The surface this binder covers runs across several strands and onto a neighboring helix, mixing exposed hydrophobic side chains with charged ones. It belongs to an archaeal HicB-like antitoxin domain-containing protein.

Target sequence: MNIEMENQLSCNVSIITEKIDDKLVYLARCEELGISDFGDTIEEALKHLKTSLNLLIKYDSSKAEPLKKMQPLFTTRLFL

Starting antibody Fv: VH: QVQLRESGPGLVKPSQTLSLTCTVSGDSNSGSFSHWNWIRQRPGRGLEWIGYIINSGNTIYNPSLRSRIAISLETAKNQLSLRLSSVSAADTAIYYCARDKAKRHNGLLIRLAEFWGQGTLVTVSS VL: DIQMTQSPSSLSASVGDRVTITCRASHNVLYGLNWYQQKPGKAPKLLIYAADTLQSGVPSRFSGSGSRTDFTLTISSLQPEDFAAYYCQQGLTDPTTFGQGTRLEIK

A model of the two together, with the target as the first chain:
Amino acid sequence: MNIEMENQLSCNVSIITEKIDDKLVYLARCEELGISDFGDTIEEALKHLKTSLNLLIKYDSSKAEPLKKMQPLFTTRLFL
Amino acid sequence: QVQLRESGPGLVKPSQTLSLTCTVSGDSNSGSFSHWNWIRQRPGRGLEWIGYIINSGNTIYNPSLRSRIAISLETAKNQLSLRLSSVSAADTAIYYCARDKAKRHNGLLIRLAEFWGQGTLVTVSS
Amino acid sequence: DIQMTQSPSSLSASVGDRVTITCRASHNVLYGLNWYQQKPGKAPKLLIYAADTLQSGVPSRFSGSGSRTDFTLTISSLQPEDFAAYYCQQGLTDPTTFGQGTRLEIK
Repeated sequence: MNIEMENQLSCNVSIITEKIDDKLVYLARCEELGISDFGDTIEEALKHLKTSLNLLIKYDSSKAEPLKKMQPLFTTRLFL
Repeated sequence: QVQLRESGPGLVKPSQTLSLTCTVSGDSNSGSFSHWNWIRQRPGRGLEWIGYIINSGNTIYNPSLRSRIAISLETAKNQLSLRLSSVSAADTAIYYCARDKAKRHNGLLIRLAEFWGQGTLVTVSS
Repeated sequence: DIQMTQSPSSLSASVGDRVTITCRASHNVLYGLNWYQQKPGKAPKLLIYAADTLQSGVPSRFSGSGSRTDFTLTISSLQPEDFAAYYCQQGLTDPTTFGQGTRLEIK
């Protein structure tokens, strides 16, 4: 067992695509904490969300507790 | 500018479904990310957020009401809708629709409501 | 959920007075705090967002300060049109939540 895993934080992120003025915008939501951000690319949206999460955890370390669950989760849509 | 107006029955019987429509006019998707909200104000109380929807149809609901809420947006008709099921006297309130203009400020997305409808009173009574 | 607690719940003041209303969040909301004014029979109107940023068209006598959990709305010199209810709202995390309101009345 790797004890260093206890210091690594992660969240489940929902990415939702929105079309605004014929441009795509990506909303990234941390499901555990209900905090979101957006960007013109998925990478930008995730970067913004990560910045917001790190800032919140810096000033309220109790917000890290729900993020200590490191087990992989995969979800997808099945089209019928 | 965006204008919002709520409509629906003013009186609903207990255990029925409350159905409201918000007509949206002057809408501008000028590159700003926005949330379309329902918010209510019960007699003698403050404001309570019910939920929001974005243009793609994704919704987030207040957990205290989640099992009874359905919010939809029909962009072709510029109509935002709320259905609240199994109502009781506790659901008597003024219901508002609002646009929550999401603003990034120094690296944070901060949601705010810039545009509000006038509100509509719904009374739940036998 | 993040509870927003306003103080006082009501106050009386005279035209020209300086008024301070406070809002306390049960958890850190950084600067994701907005202020609204609501006159009787009207919808709320946004005054201040992101703790200290004045909404366009709002008189400069309104100001906001604070961060994290403790926030203040100040009206530097009350005008007759400022007698209303005032609400704070945290806009950082779901579910967004409002304070219970502060009624500002003529003394």

Numbering is sequential along each chain. Binder residues carry VH or VL, and all others are the target's. Broadly, VH covers the strands around Glu18, Leu27 and Phe38, while VL meets Arg29 and the helix around Leu56 and Tyr59.

Every structure and outcome here is computed, and none has been tested experimentally. Each variant is compared with the parent, the best design so far.

## Variant 1

We begin with VH F33W, VH L109Y and VL L30K, and the result is a far looser predicted binder than the parent. No reliable pose emerges. All three original side chains make hydrophobic contacts: VH Phe33 with Leu27 and Phe38, VH Leu109 with Phe38, and VL Leu30 with the helix. Added bulk or charge may disrupt these, but we cannot assign the blame.

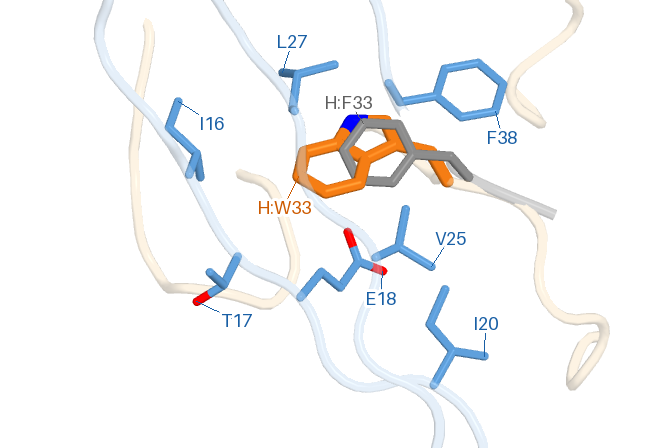
VH F33W near Glu18, Leu27 and Phe38, with the old side chain gray, the new one orange and target residues blue. These views use one predicted model apiece and draw its polar contacts as dashes; the text follows the consensus of the predictions, so the two can differ.

## Variant 2

Following VH G107R and VL L30M, the modelled complex is less stable. VH Arg107 keeps the backbone hydrogen bond to Ser52 but adds nothing. VL Met30 holds Leu56 and Tyr59 while losing Leu55, so a branched side chain may fit this helix better.

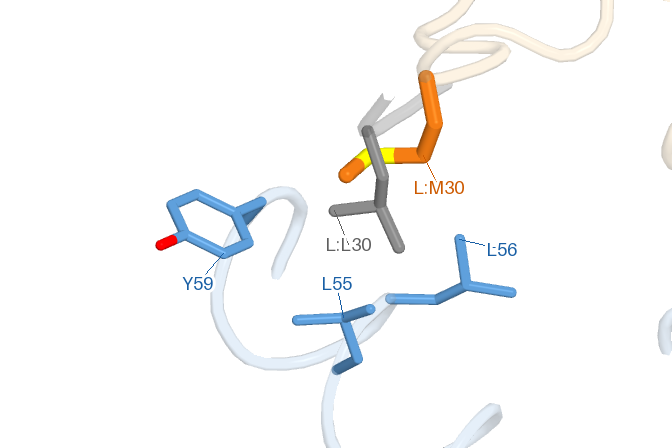
VL L30M beside Leu55, Leu56 and Tyr59.

## Variant 3

Introduce VH F33L and VL D94N, and you get a steep decline in predicted binding, with no trustworthy pose. Leucine gives up the ring that lay against Leu27 and Phe38. Asparagine removes the charge behind VL Asp94's salt bridge to Arg29. Either could matter.

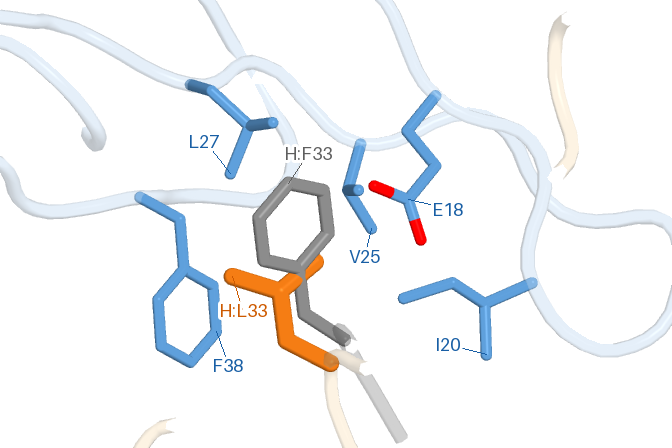
VH F33L near Glu18, Leu27 and Phe38.

## Variant 4

The sequence containing VH L108S and VL N28F is predicted to bind more loosely. The small, polar VH Ser108 no longer reaches Leu55. VL Phe28 loses Leu56 and cannot replace the asparagine's hydrogen bond to the Tyr59 backbone. Both plausibly loosen the hold on the helix.

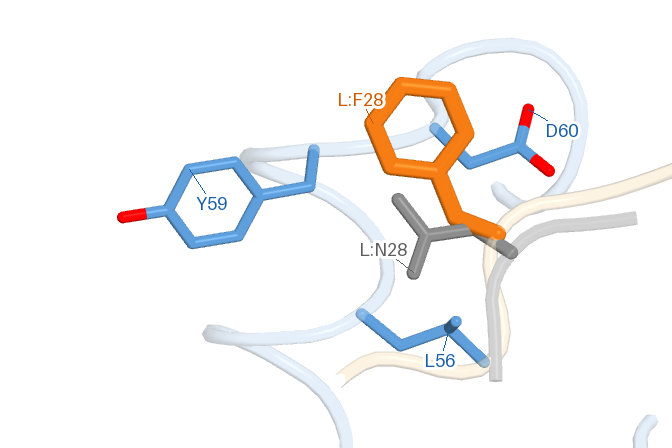
VL N28F beside Leu56, Tyr59 and Asp60.

## Variant 5

Set VH N29G and VH N55L against the parent, and the computed outcome is negative for binding. VH Asn29 only grazed Ile20 and Asp21, and VH Leu55 preserves both the packing and the backbone hydrogen bond at Glu18. The contacts don't explain the decline.

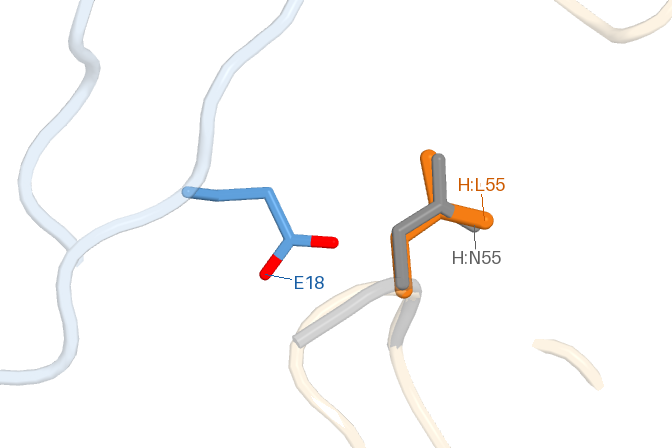
VH N55L beside Glu18.

## Variant 6

Next come VH F33I and VL L30I, giving a predicted binder about as tight as the parent. VH Ile33 keeps the ring's partners and adds Val25, while VL Ile30 retains Leu55, Leu56 and Tyr59. Branched hydrophobic side chains seem adequate at both sites. The parent stays.

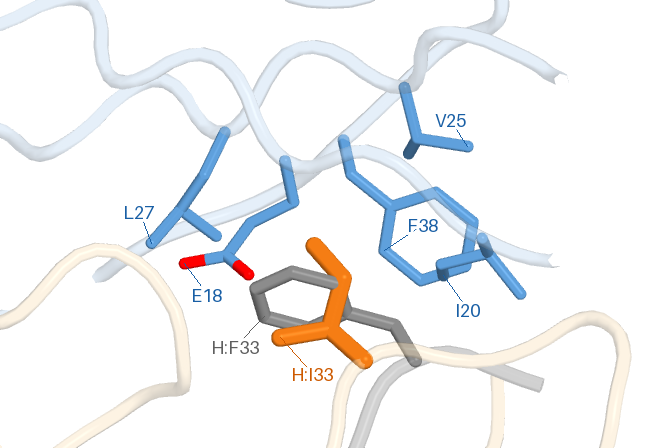
VH F33I among Glu18, Val25, Leu27 and Phe38.

## Variant 7

Following VH I54Y, VH A102L and VL P95E, the modelled complex is more stable. VH Tyr54 keeps Ile16 and Glu18, and its longer side chain reaches Leu27. VL Glu95 forms a salt bridge with Arg29 where proline had no steady contact, while VH Leu102 stays off the target. Broader packing and charge pairing may both help. All three carry forward.

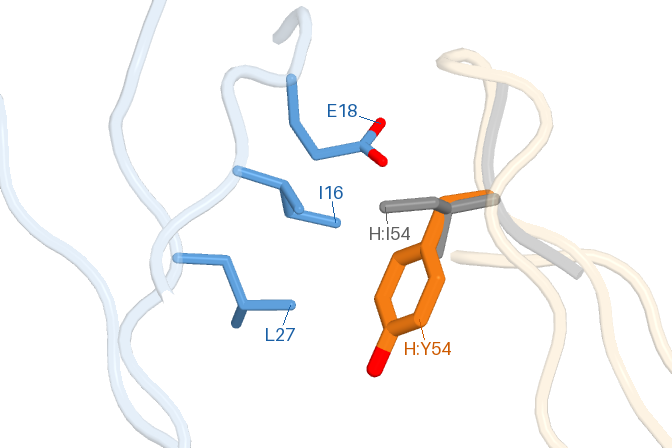
VH I54Y against Ile16, Glu18 and Leu27.

## Variant 8

Introduce VH N58Y and VH K103L, and predicted binding improves. VH Asn58 touched only Ile16, whereas tyrosine spans Ile16 and Leu27, covering more of the hydrophobic strand surface. That is the likelier explanation, since VH position 103 has no steady contact before or after, though the two are not separated. This becomes the parent.

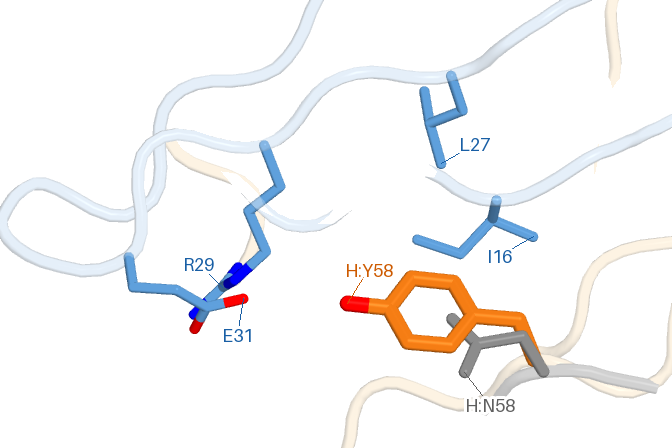
VH N58Y near Ile16, Leu27, Arg29 and Glu31.

## Variant 9

The sequence containing VH G31R and VH L109W is expected to bind more loosely. VH Arg31 rests against Asp21, and VH Trp109 adds a hydrogen bond to Asp37. But VH Phe33 loses Glu18 and VH Tyr58 loses Leu27, suggesting that the extra bulk shifts the binder on the strands.

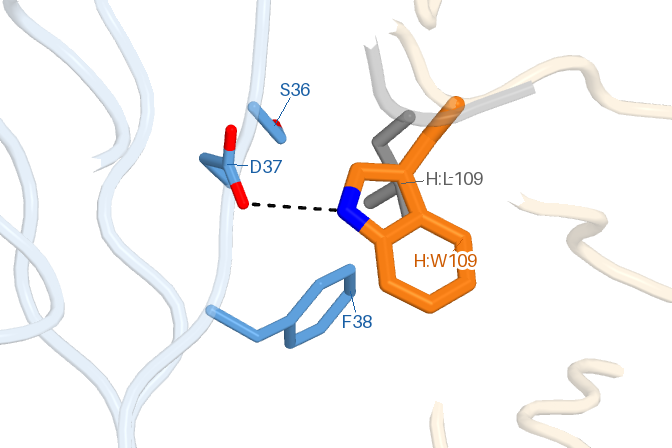
VH L109W beside Ser36, Asp37 and Phe38.

## Variant 10

For VH S56N, VH L108T and VL L30P, the computed effect on binding is negative. VH Asn56 trades two hydrogen bonds with Glu18 for one to the Thr17 backbone. VL Pro30 loses Leu55, as methionine did. VH Thr108 picks up Leu55 and Leu56, apparently without making up the difference.

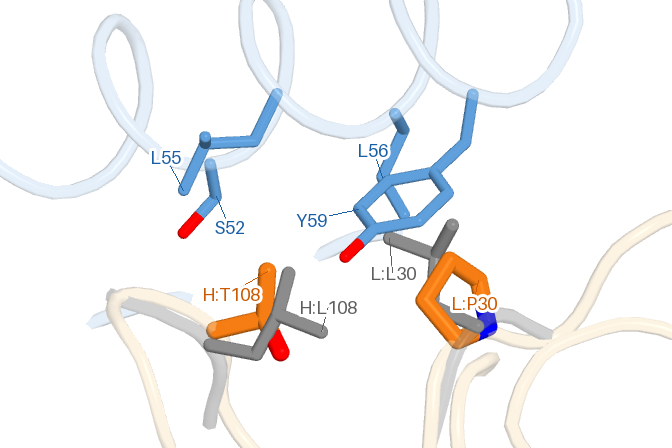
VL L30P and VH L108T near Ser52, Leu55, Leu56 and Tyr59.

## Variant 11

Now we evaluate VH S30I and VH R111K, and predicted binding is about as tight as the parent's. The original residues only brushed Asp21 and Ser36, respectively, and their replacements make no steady contact. There was probably little to lose, and the parent stays.

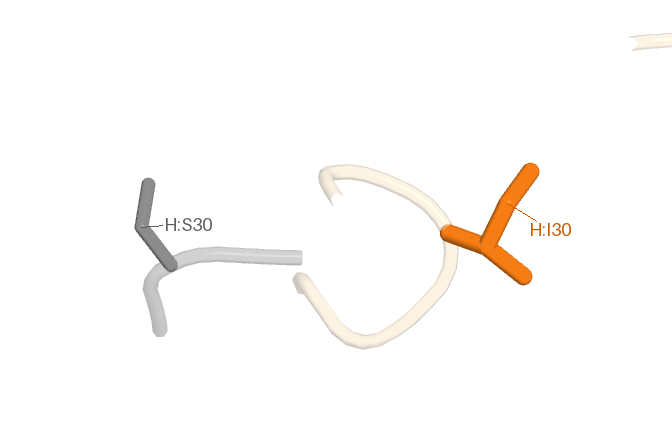
VH S30I, with the old binder overlaid on the new pose and no target residue close enough to draw.

## Variant 12

Following VH G31Y and VH S56K, the modelled complex is less stable. VH Tyr31 gains no real packing near Asp21. VH Lys56 keeps the backbone hydrogen bond to Glu18 but loses the one from serine's hydroxyl. Despite opposite charges, no salt bridge replaces it.

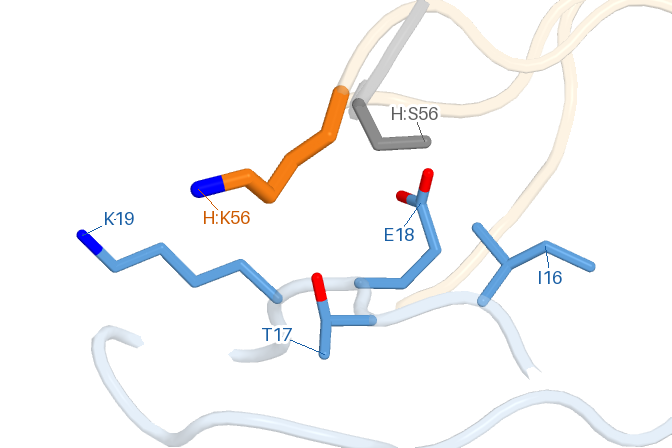
VH S56K near Ile16, Thr17, Glu18 and Lys19.

## Variant 13

Introduce VH N29G and VH N55P, and predicted binding hardly shifts. In this parent both asparagines are peripheral, and VH Pro55 skims Glu18 and Lys19 just as its predecessor did. Neither amide seems necessary here. We keep the parent.

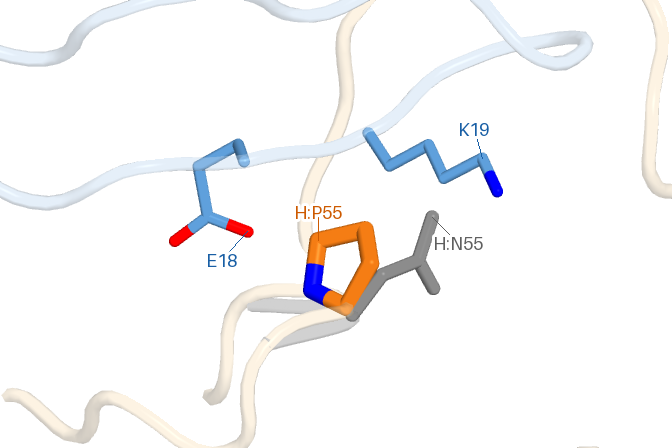
VH N55P beside Glu18 and Lys19.

## Variant 14

The sequence containing VH F33L, VH S56R and VL Y31D binds with roughly unchanged predicted strength, so the parent stays. VH Leu33 keeps only Ile20 and Phe38. VH Arg56 may compensate by hydrogen bonding to Thr17 and lying along Glu18, Lys19 and Leu24. VL position 31 stays off the target. Tolerance of VH F33L points toward VL D94N as the trouble in variant 3, although the parent differs.

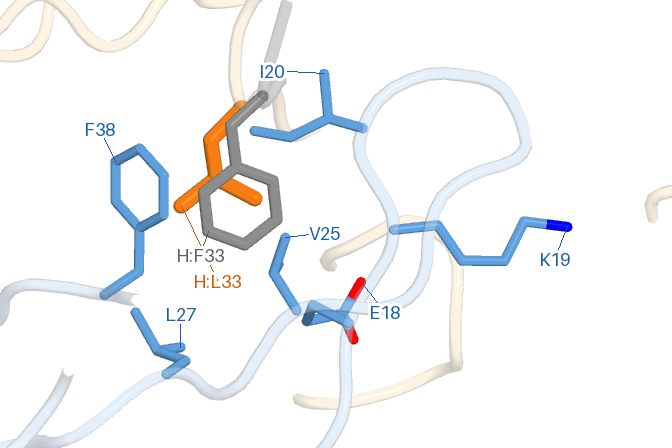
VH F33L near Ile20, Val25, Leu27 and Phe38.

## Variant 15

With VH S34Y and VH L108I, the computed outcome is positive for binding, and both carry forward. VH Tyr34 makes no steady contact, and VH Ile108 touches Ser52 as leucine did. Elsewhere, VH Arg104 regains packing on Asp37 but loses a hydrogen bond to the Phe38 backbone, and VL Glu95 loses its salt bridge. These contacts leave the gain unexplained, though loop shape may contribute.

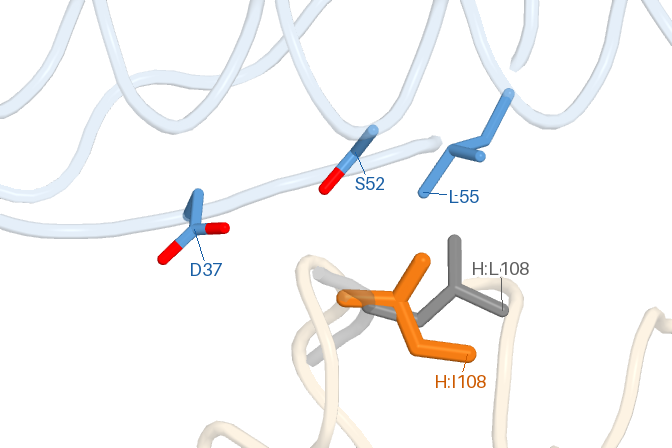
VH L108I near Asp37, Ser52 and Leu55.

## Variant 16

Here the substitutions are VH N29S and VH H105V, and the predicted binder is about as tight as the parent. VH Ser29 just grazes Asp21, and VH position 105 remains out of contact. Both seem too peripheral to matter much, and neither is kept.

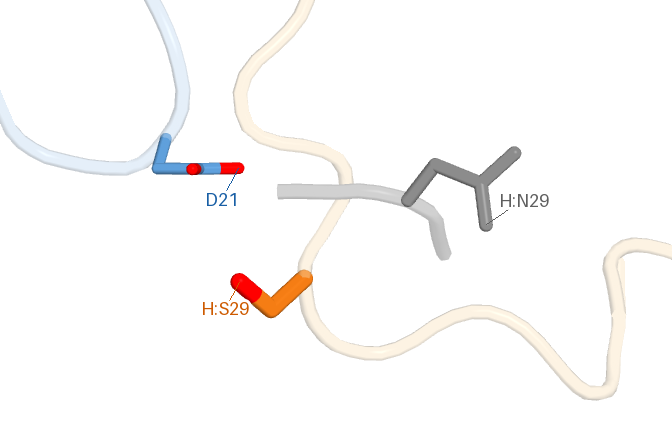
VH N29S near Asp21, with the old binder overlaid on the new pose.

## What the target wants

The best design is variant 15, predicted to bind far better than the start. It carries VH S34Y, I54Y, N58Y, A102L, K103L and L108I, plus VL P95E.

Its sequence: VH: QVQLRESGPGLVKPSQTLSLTCTVSGDSNSGSFYHWNWIRQRPGRGLEWIGYIYNSGYTIYNPSLRSRIAISLETAKNQLSLRLSSVSAADTAIYYCARDKLLRHNGILIRLAEFWGQGTLVTVSS VL: DIQMTQSPSSLSASVGDRVTITCRASHNVLYGLNWYQQKPGKAPKLLIYAADTLQSGVPSRFSGSGSRTDFTLTISSLQPEDFAAYYCQQGLTDETTFGQGTRLEIK

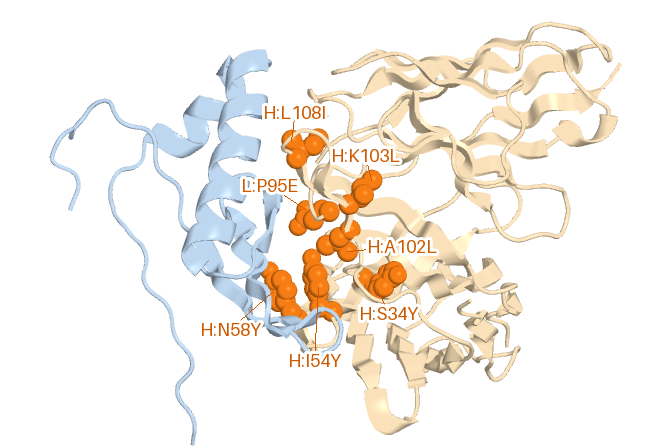
The final complex, with the target pale blue, the binder pale orange and side chains that differ from the start as orange spheres.

On the strands, the predictions favor broad hydrophobic coverage: tyrosines at VH 54 and 58 around Ile16 and Leu27, and phenylalanine or a branched hydrophobic residue at VH 33. Polar contacts frame this patch, with VH Ser56 bonding to Glu18, VH Arg104 pairing with Asp37 and VL Asp94 pairing with Arg29. On the helix, they favor leucine or isoleucine at VL 30, asparagine at VL 28 and isoleucine at VH 108.

They argue against bulky replacements for VH Gly31, VH Gly107 or VH Leu109, against giving up VL Leu30's contact with Leu55, and against neutralizing VL Asp94. Because substitutions always came in groups, these preferences remain inferences.